Antibody recognition of a Pseudomonas japonica DUF4926 protein

A phenylalanine, set in a loop just before a proline, was the only aromatic residue in a site otherwise rich in small and polar side chains. The site belonged to a DUF4926 domain-containing protein from Pseudomonas japonica, and the binder was an antibody Fv. All structures and binding effects described here were computed, not measured.

Target, possibly one domain of the full protein: MFKEYDVVVAVNSLSDQVFPGCTGVVLLCLDSDHYEVEFVDGDGESLEVLTVSEAALELKEDSGQS

Starting Fv: VH: EVQLVESGGGLVQPGGSLRLSCAASGFSISKNAIHWVRQAPGKGLEWVAYIDLKIDVASYADSVKGRFTISADTSKNTAYLQMNSLRAEDTAVYYCARIGKGKGFAYDYWGQGTLVTVSS VL: DIQMTQSPSSLSASVGDRVTITCRASQSIEDWLAWYQQKPGKAPKLLIYSATTLQSGVPSRFSGSRSGTDFTLTISSLQPEDFATYYCQQSWQLPFTFGQGTKVEIK

Folding the sequences together gives this model.
């Protein structure tokens, strides 16, 4: 389960701009299995906001929120 | 016109090092990911590594991790593959290829390859 | 890692024949599959991307299709210049992986 503001990495291809290894930040936890994630470039600028399943993501950095 | 030109291949002893270059023209390596794909003589294709400067990522196949380092110099529009601790099984033609935009992350352009031979 | 299994490993056919090459993924990769042609001594050339989309400049006799995890490259009427080895490649997950290749020989 991911939390809001977790830093995540795409595990599989998600769109023409978001491929495996792309970093994102969880914006919303939509349900137990789906998340709204903002994928970003190396400068932290938004590439795309996508709704993705938990299986498409891997945790990179815990948000530290409780 | 889009071109990729590999250079730096040659004969090297096991344990040695080589640095391959992939000079790009007709597009910017800051906007397109560059992958290295190799082909052992008479064999199929194997992904080696990639660099994507737009998202600041480099990644490696397990078989080369810790021995190979991919980098880029945007002022020369050139990607590099530093190969250390070379082994006989690294013998191959090394291609660089770019990811085509909007093409399902397929490689739409390839260089002609540079041969690396690792032999005693 | 995702294994891509091509069949056949090789085939011989006559000019004008319909040729079919198949590629099976070891798990779902949706449509994230490409087909390449490689002639001896040359780099691979992209034929099909996203499973079914023909790359610009590629003759219309080439086509791709998908059924689940089974992918097919078809050459509707084989030409002499189609003598080559063909590879499928998945771009769903790293490491990107290729099928072992299918060598097409003209009789």
């Amino acid at each position: 389960m991911f939390k809001e503001y977790d830093v995540v990495v795409a595990v599989n291809s998600l769109s023409d701009q978001v491929f495996p290894g792309c970093t994102g930040v969880v914006l919303l936890c939509l349900d137990s299995d789906h998340y709204e994630v903002e994928f970003v470039d190396g400068d932290g600028e938004s590439l795309e906001v996508l709704t993705v399943s938990e299986a498409a993501l891997e945790l990179k950095e815990d948000s530290g929120q409780s | 016109e889009v071109q990729l030109v590999e250079s730096g291949g040659g004969l090297v002893q096991p344990g040695g090092s080589l640095r391959l270059s992939c000079a790009a023209s007709g597009f910017s390596i800051s906007k397109n990911a560059i992958h290295w794909v190799r082909q052992a003589p008479g064999k199929g294709l194997e992904w080696v590594a990639y660099i994507d400067l737009k998202i600041d990522v480099a990644s490696y196949a397990d078989s080369v991790k810790g021995r190979f380092t991919i980098s880029a110099d945007t002022s020369k529009n050139t990607a590099y593959l530093q190969m250390n601790s070379l082994r006989a099984e690294d013998t191959a033609v090394y291609y660089c290829a770019r990811i085509g935009k909007g093409k399902g992350f397929a490689y739409d352009y390839w260089g002609q390859g540079t041969l690396v031979t690792v032999s005693s | 890692d995702i294994q891509m299994t091509q069949s056949p490993s090789s085939l011989s056919a006559s000019v004008g024949d319909r040729v079919t090459i198949t590629c099976r993924a070891s798990q779902s990769i949706e449509d994230w599959l490409a087909w390449y042609q490689q002639k001896p001594g040359k780099a691979p050339k992209l034929l099909i991307y996203s499973a079914t989309t023909l790359q610009s400049g590629v003759p219309s006799r080439f086509s791709g299709s998908r059924s689940g995890t089974d992918f097919t490259l078809t050459i509707s009427s084989l030409q002499p210049e189609d003598f080559a080895t063909y590879y499928c490649q998945q771009s769903w997950q790293l490491p990107f992986t290729f099928g072992q290749g299918t060598k097409v020989e003209i009789k």

Residues were numbered sequentially along each chain; antibody residues carry a VH or VL prefix. Initially, VH Y50, D52, I55 and F105 surrounded target F19, while VL W32, S91, W92 and Q93 met target N12, S13 and S15. Each step was compared with the baseline, the best design up to that point.

The first step was VH K54→Y, where the lysine's backbone hydrogen-bonded to that of target G42. Predicted binding was weaker. The variant had no reliable pose, leaving the cause unclear.

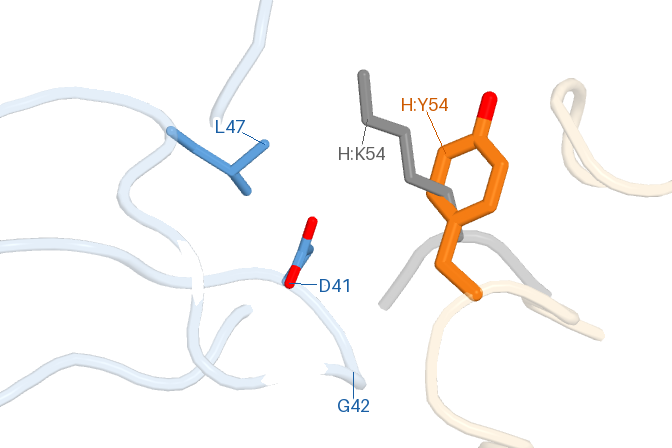
VH K54→Y overlaid on the earlier pose near target D41, G42 and L47, with the old side chain gray, the new one orange and target residues blue. Each close-up shows one of several predicted models, with close polar atoms joined by dashes; the discussion ignores those that don't recur across predictions.

In VH V57→Y/F105→K, the valine had grazed target G21, and the phenylalanine had rested against target S13, S15, D16, V18 and F19. Predicted affinity decreased, and the binding mode became uncertain. A flexible, charged lysine may have replaced the ring poorly, although the bulkier tyrosine could also have been responsible.

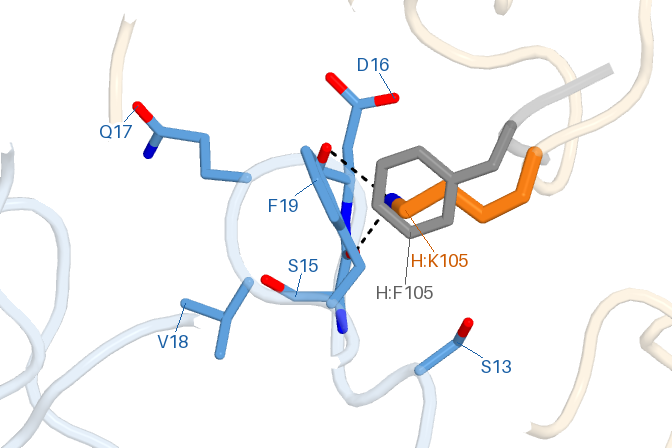
VH F105→K beside target S13 and S15 through F19.

VH D52→R/D56→G replaced an aspartate lying against target F19 and another in marginal contact with target G42. The calculation strongly disfavored the pair and gave no dependable pose. Arginine may have crowded F19, or glycine loosened the CDR-H2 loop.

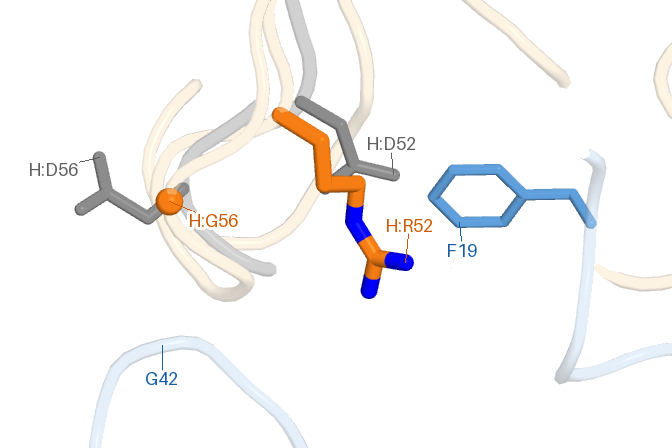
VH D52→R/D56→G with target F19 and G42.

VH K54→Y/VL Q93→E combined the earlier substitution opposite target G42 with one at a glutamine that lay against target N12. Predicted binding was much weaker, again without a trustworthy pose. Since the tyrosine alone had cost less, glutamate probably added a penalty, perhaps by bringing negative charge toward an acidic target.

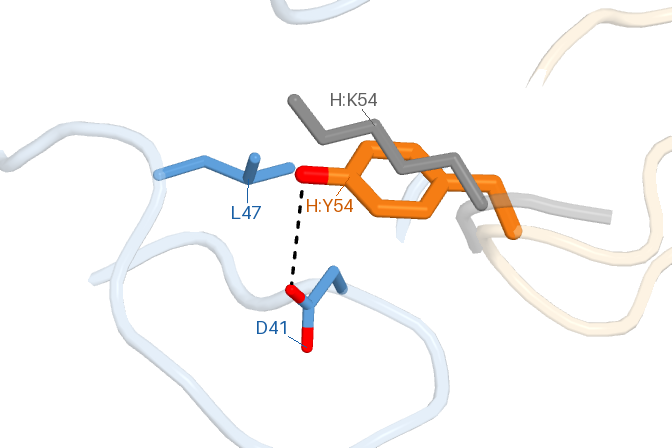
VH K54→Y near target D41 and L47.

VL W92→T removed an indole that leaned on target N12, at a position whose backbone hydrogen-bonded to that of target S13. Predicted binding was essentially unchanged, and the starting design remained the baseline. Threonine lost the N12 contact but kept the bond, suggesting that the main chain mattered more than the ring.

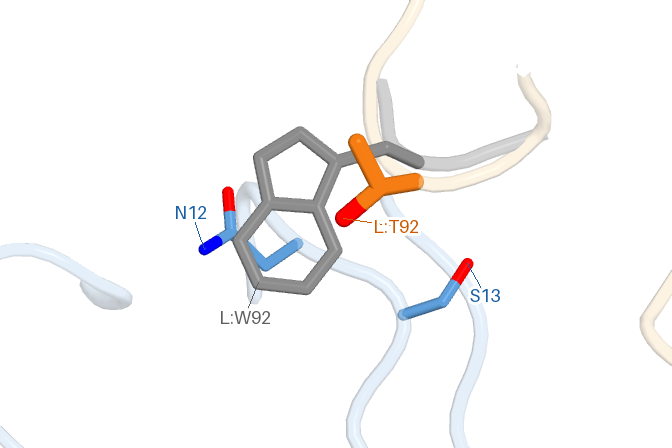
VL W92→T beside target N12 and S13.

VH V57→S altered the valine that grazed target G21. The substitution was expected to enhance affinity and entered the baseline. Serine also only brushed G21, and a hydrogen bond from VH Y50 to the target P20 backbone disappeared, so the contacts did not explain the gain. A small polar group may simply have suited this edge better.

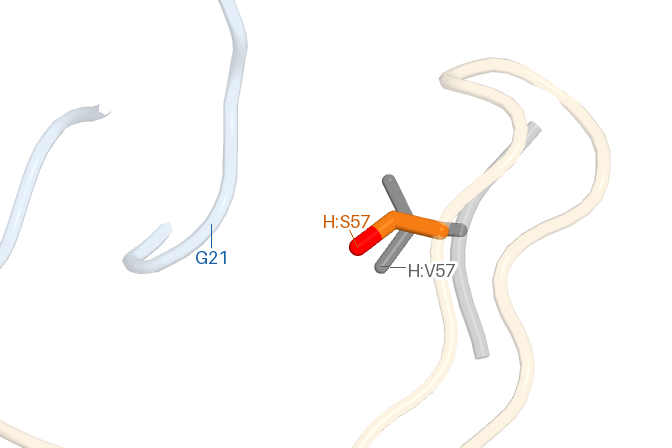
VH V57→S next to target G21.

VH I99→V shortened a CDR-H3 residue that had no persistent target contact. Predicted affinity stayed about level, and isoleucine was retained. Valine likewise made no lasting contact. The VH Y50 bond to target P20 returned without evident benefit, suggesting that it contributed little.

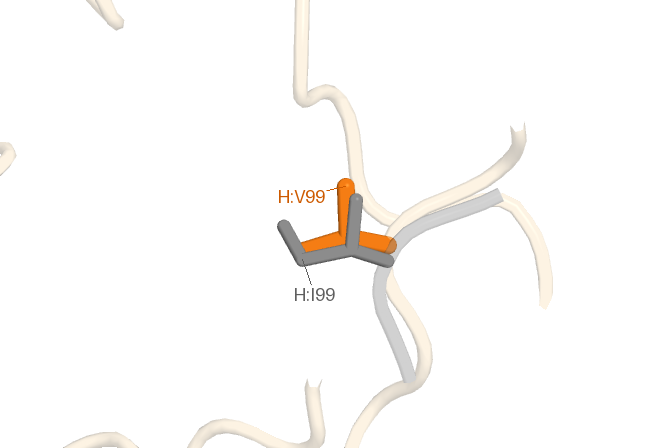
VH I99→V, with no target residue close enough to show.

VL W92→F placed a smaller ring where tryptophan touched target N12 and bonded to S13. The calculation showed no clear preference, so the baseline stood. Phenylalanine preserved both interactions, and VL Q93 gained a hydrogen bond to target N12. As with threonine, the position appeared tolerant.

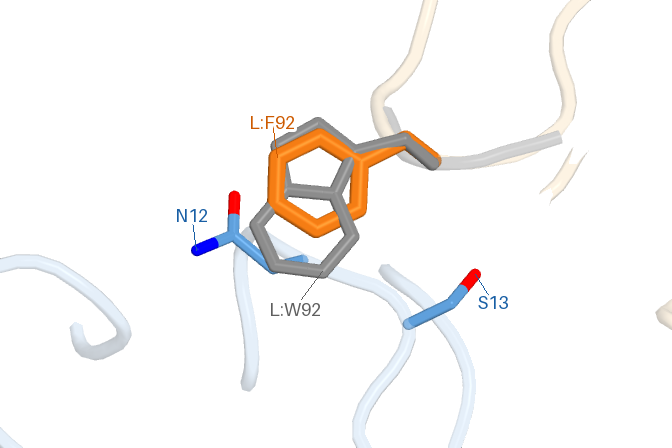
VL W92→F beside target N12 and S13.

VH K54→Y/F105→H changed both the lysine bonded to target G42 and the ring lying along the target loop from S13 to F19. Predicted binding was stronger, and both substitutions were carried forward. VH Y54 kept the backbone bond and settled against target D41 and L47. VH H105 touched target S13 and F19 while hydrogen-bonding to S13 and the backbones of S15 and D16. VH S57 also bonded to the target G21 backbone, and VL Q93 exchanged packing on target N12 for a hydrogen bond.

Imidazole plausibly suited this loop because it offered a flat face together with nitrogens able to satisfy polar groups. Histidine was never tested alone, however, and the tyrosine, previously disfavored, may have helped in this new setting.

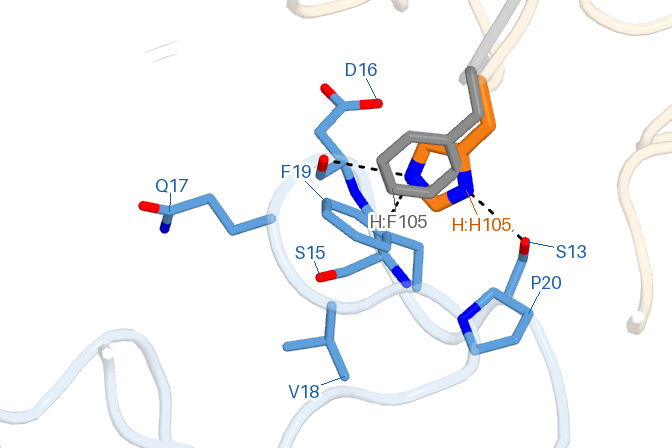
VH F105→H beside target S13 and S15 through P20.

VL W92→Q/L94→Y replaced the tryptophan at target N12 and S13 and a leucine resting on target P20. Predicted affinity increased, making this the new baseline. Both positions kept their contacts, and VL W32 gained a hydrogen bond to the target S13 backbone. Aromatic rings often stack well on proline, and glutamine is a natural neighbor for asparagine, but their contributions could not be separated.

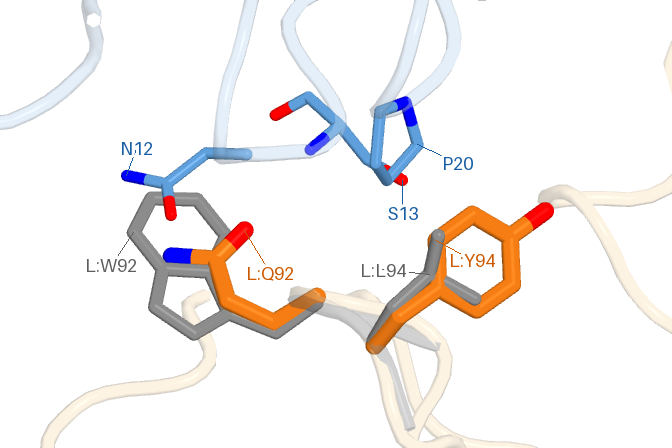
VL W92→Q/L94→Y with target N12, S13 and P20.

VH I99→K/VL Y94→F altered the isoleucine, which by now touched target F19, and the tyrosine on target P20. Predicted binding was reduced. Both contacts survived and VH I55 gained packing, but VH H105 lost its hold on target S13 and its bond to the D16 backbone. A charge beside the histidine may have disturbed it, though the missing hydroxyl could also have mattered.

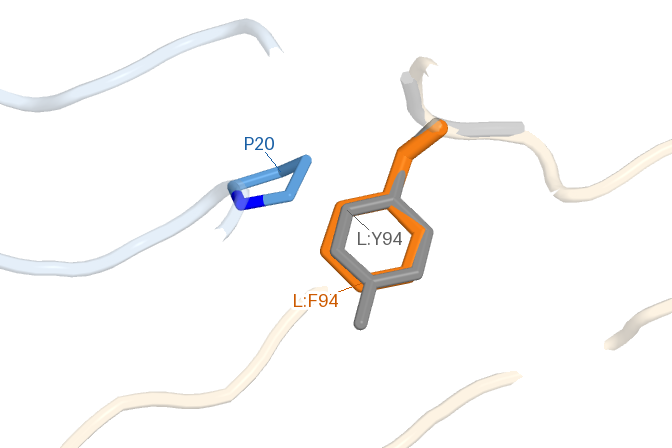
VL Y94→F against target P20.

In VH Y50→W/Y54→L, the first tyrosine had skimmed target P20 and G21, while the second covered target D41 and L47 and bonded to G42. The pair was expected to reduce affinity. Tryptophan only grazed P20; leucine kept D41 and G42 but no longer reached L47. Lost hydrophobic coverage was one possible cause, a poorly accommodated indole another.

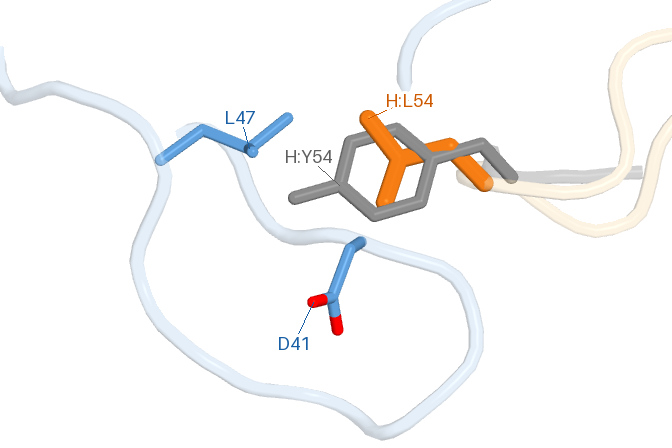
VH Y54→L near target D41 and L47.

VH H105→S/VL Y94→F replaced the histidine bonded to target S13, S15 and D16 and the tyrosine on target P20. Predicted affinity fell sharply. Phenylalanine still met P20, but serine retained only the target F19 contact. VH I99 lost F19, and VL Q93 its bond to target N12. Serine was probably too short to bridge the loop, although the VL substitution, common to both disfavored variants containing it, could have contributed.

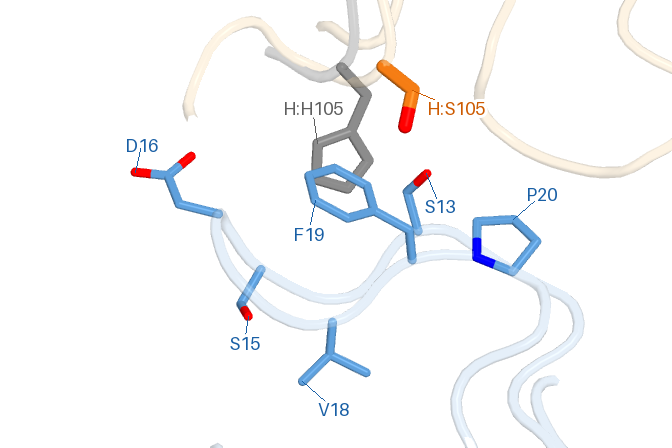
VH H105→S beside target S13, S15, D16 and V18 through P20.

VL W32→N/Q93→H exchanged the tryptophan that covered target S13 and S15, bonding to the S13 backbone, and the glutamine bonded to target N12. Predicted binding was far weaker, and no pose was credible. Asparagine could hardly have matched the indole's surface, but the histidine's share was unknown.

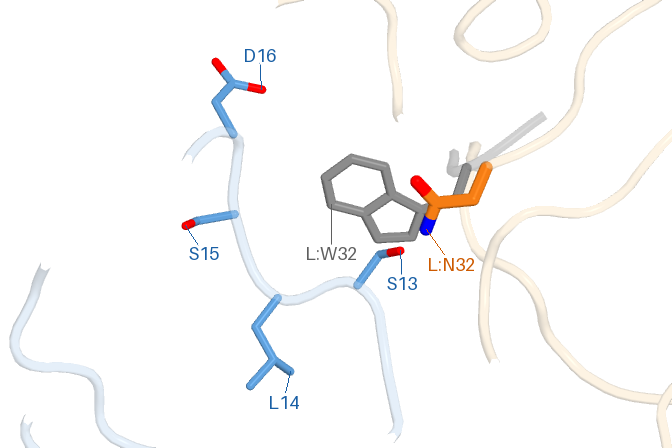
VL W32→N near target S13 through D16.

VL S91→D changed a serine that hydrogen-bonded to target S13 through its backbone. This single substitution was strongly disfavored by the calculation. The bond persisted, but VH H105 lost its bond to the target D16 backbone. A carboxylate just behind the interface may have been poorly solvated or have diverted the histidine.

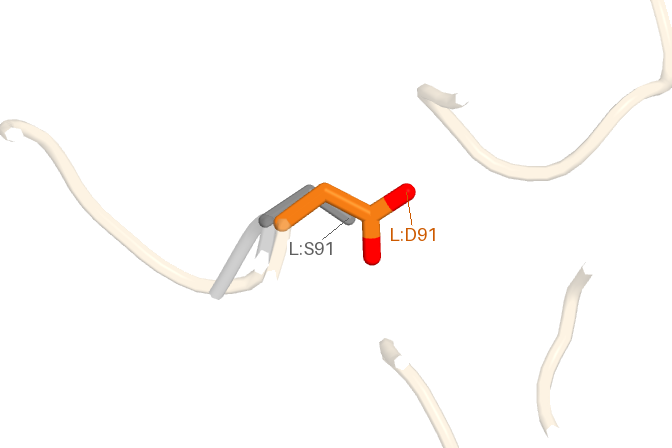
VL S91→D, with no target residue close enough to show.

The best design overall carried VH K54→Y/V57→S/F105→H and VL W92→Q/L94→Y. Its predicted binding was far stronger than that of the starting Fv, and its interface was modelled with confidence.

Final Fv: VH: EVQLVESGGGLVQPGGSLRLSCAASGFSISKNAIHWVRQAPGKGLEWVAYIDLYIDSASYADSVKGRFTISADTSKNTAYLQMNSLRAEDTAVYYCARIGKGKGHAYDYWGQGTLVTVSS VL: DIQMTQSPSSLSASVGDRVTITCRASQSIEDWLAWYQQKPGKAPKLLIYSATTLQSGVPSRFSGSRSGTDFTLTISSLQPEDFATYYCQQSQQYPFTFGQGTKVEIK

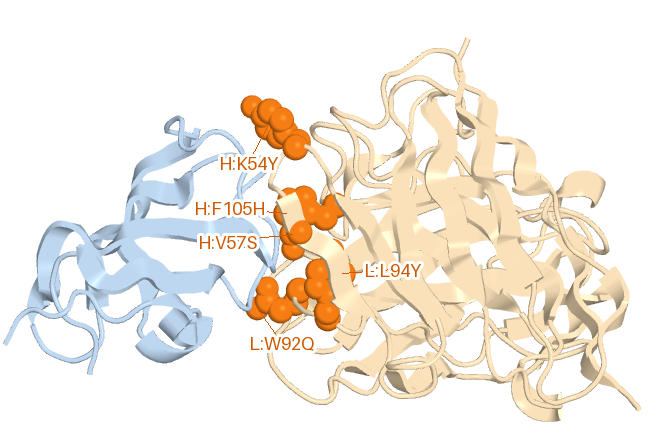
The final complex, with the target pale blue, the binder pale orange and the substituted side chains as orange spheres.

The predictions favored a binder that met the target's N12–D16 stretch with hydrogen bonds: histidine at VH 105, tryptophan at VL 32, glutamine at VL 93 and the backbones of VL 91 and 92. Around this they favored nonpolar contact, with VH I99 on target F19, VH I55 on C22, VL Y94 on P20 and, alongside the histidine, VH Y54 on D41 and L47. Serine was preferred at VH 57, while VL 92 accepted varied side chains. Aspartate at VL 91 was the clearest thing to avoid. Evidence from paired substitutions also argued against new charges at VH 52, 99 and 105 or VL 93, and against shrinking the rings at VH 105 and VL 32.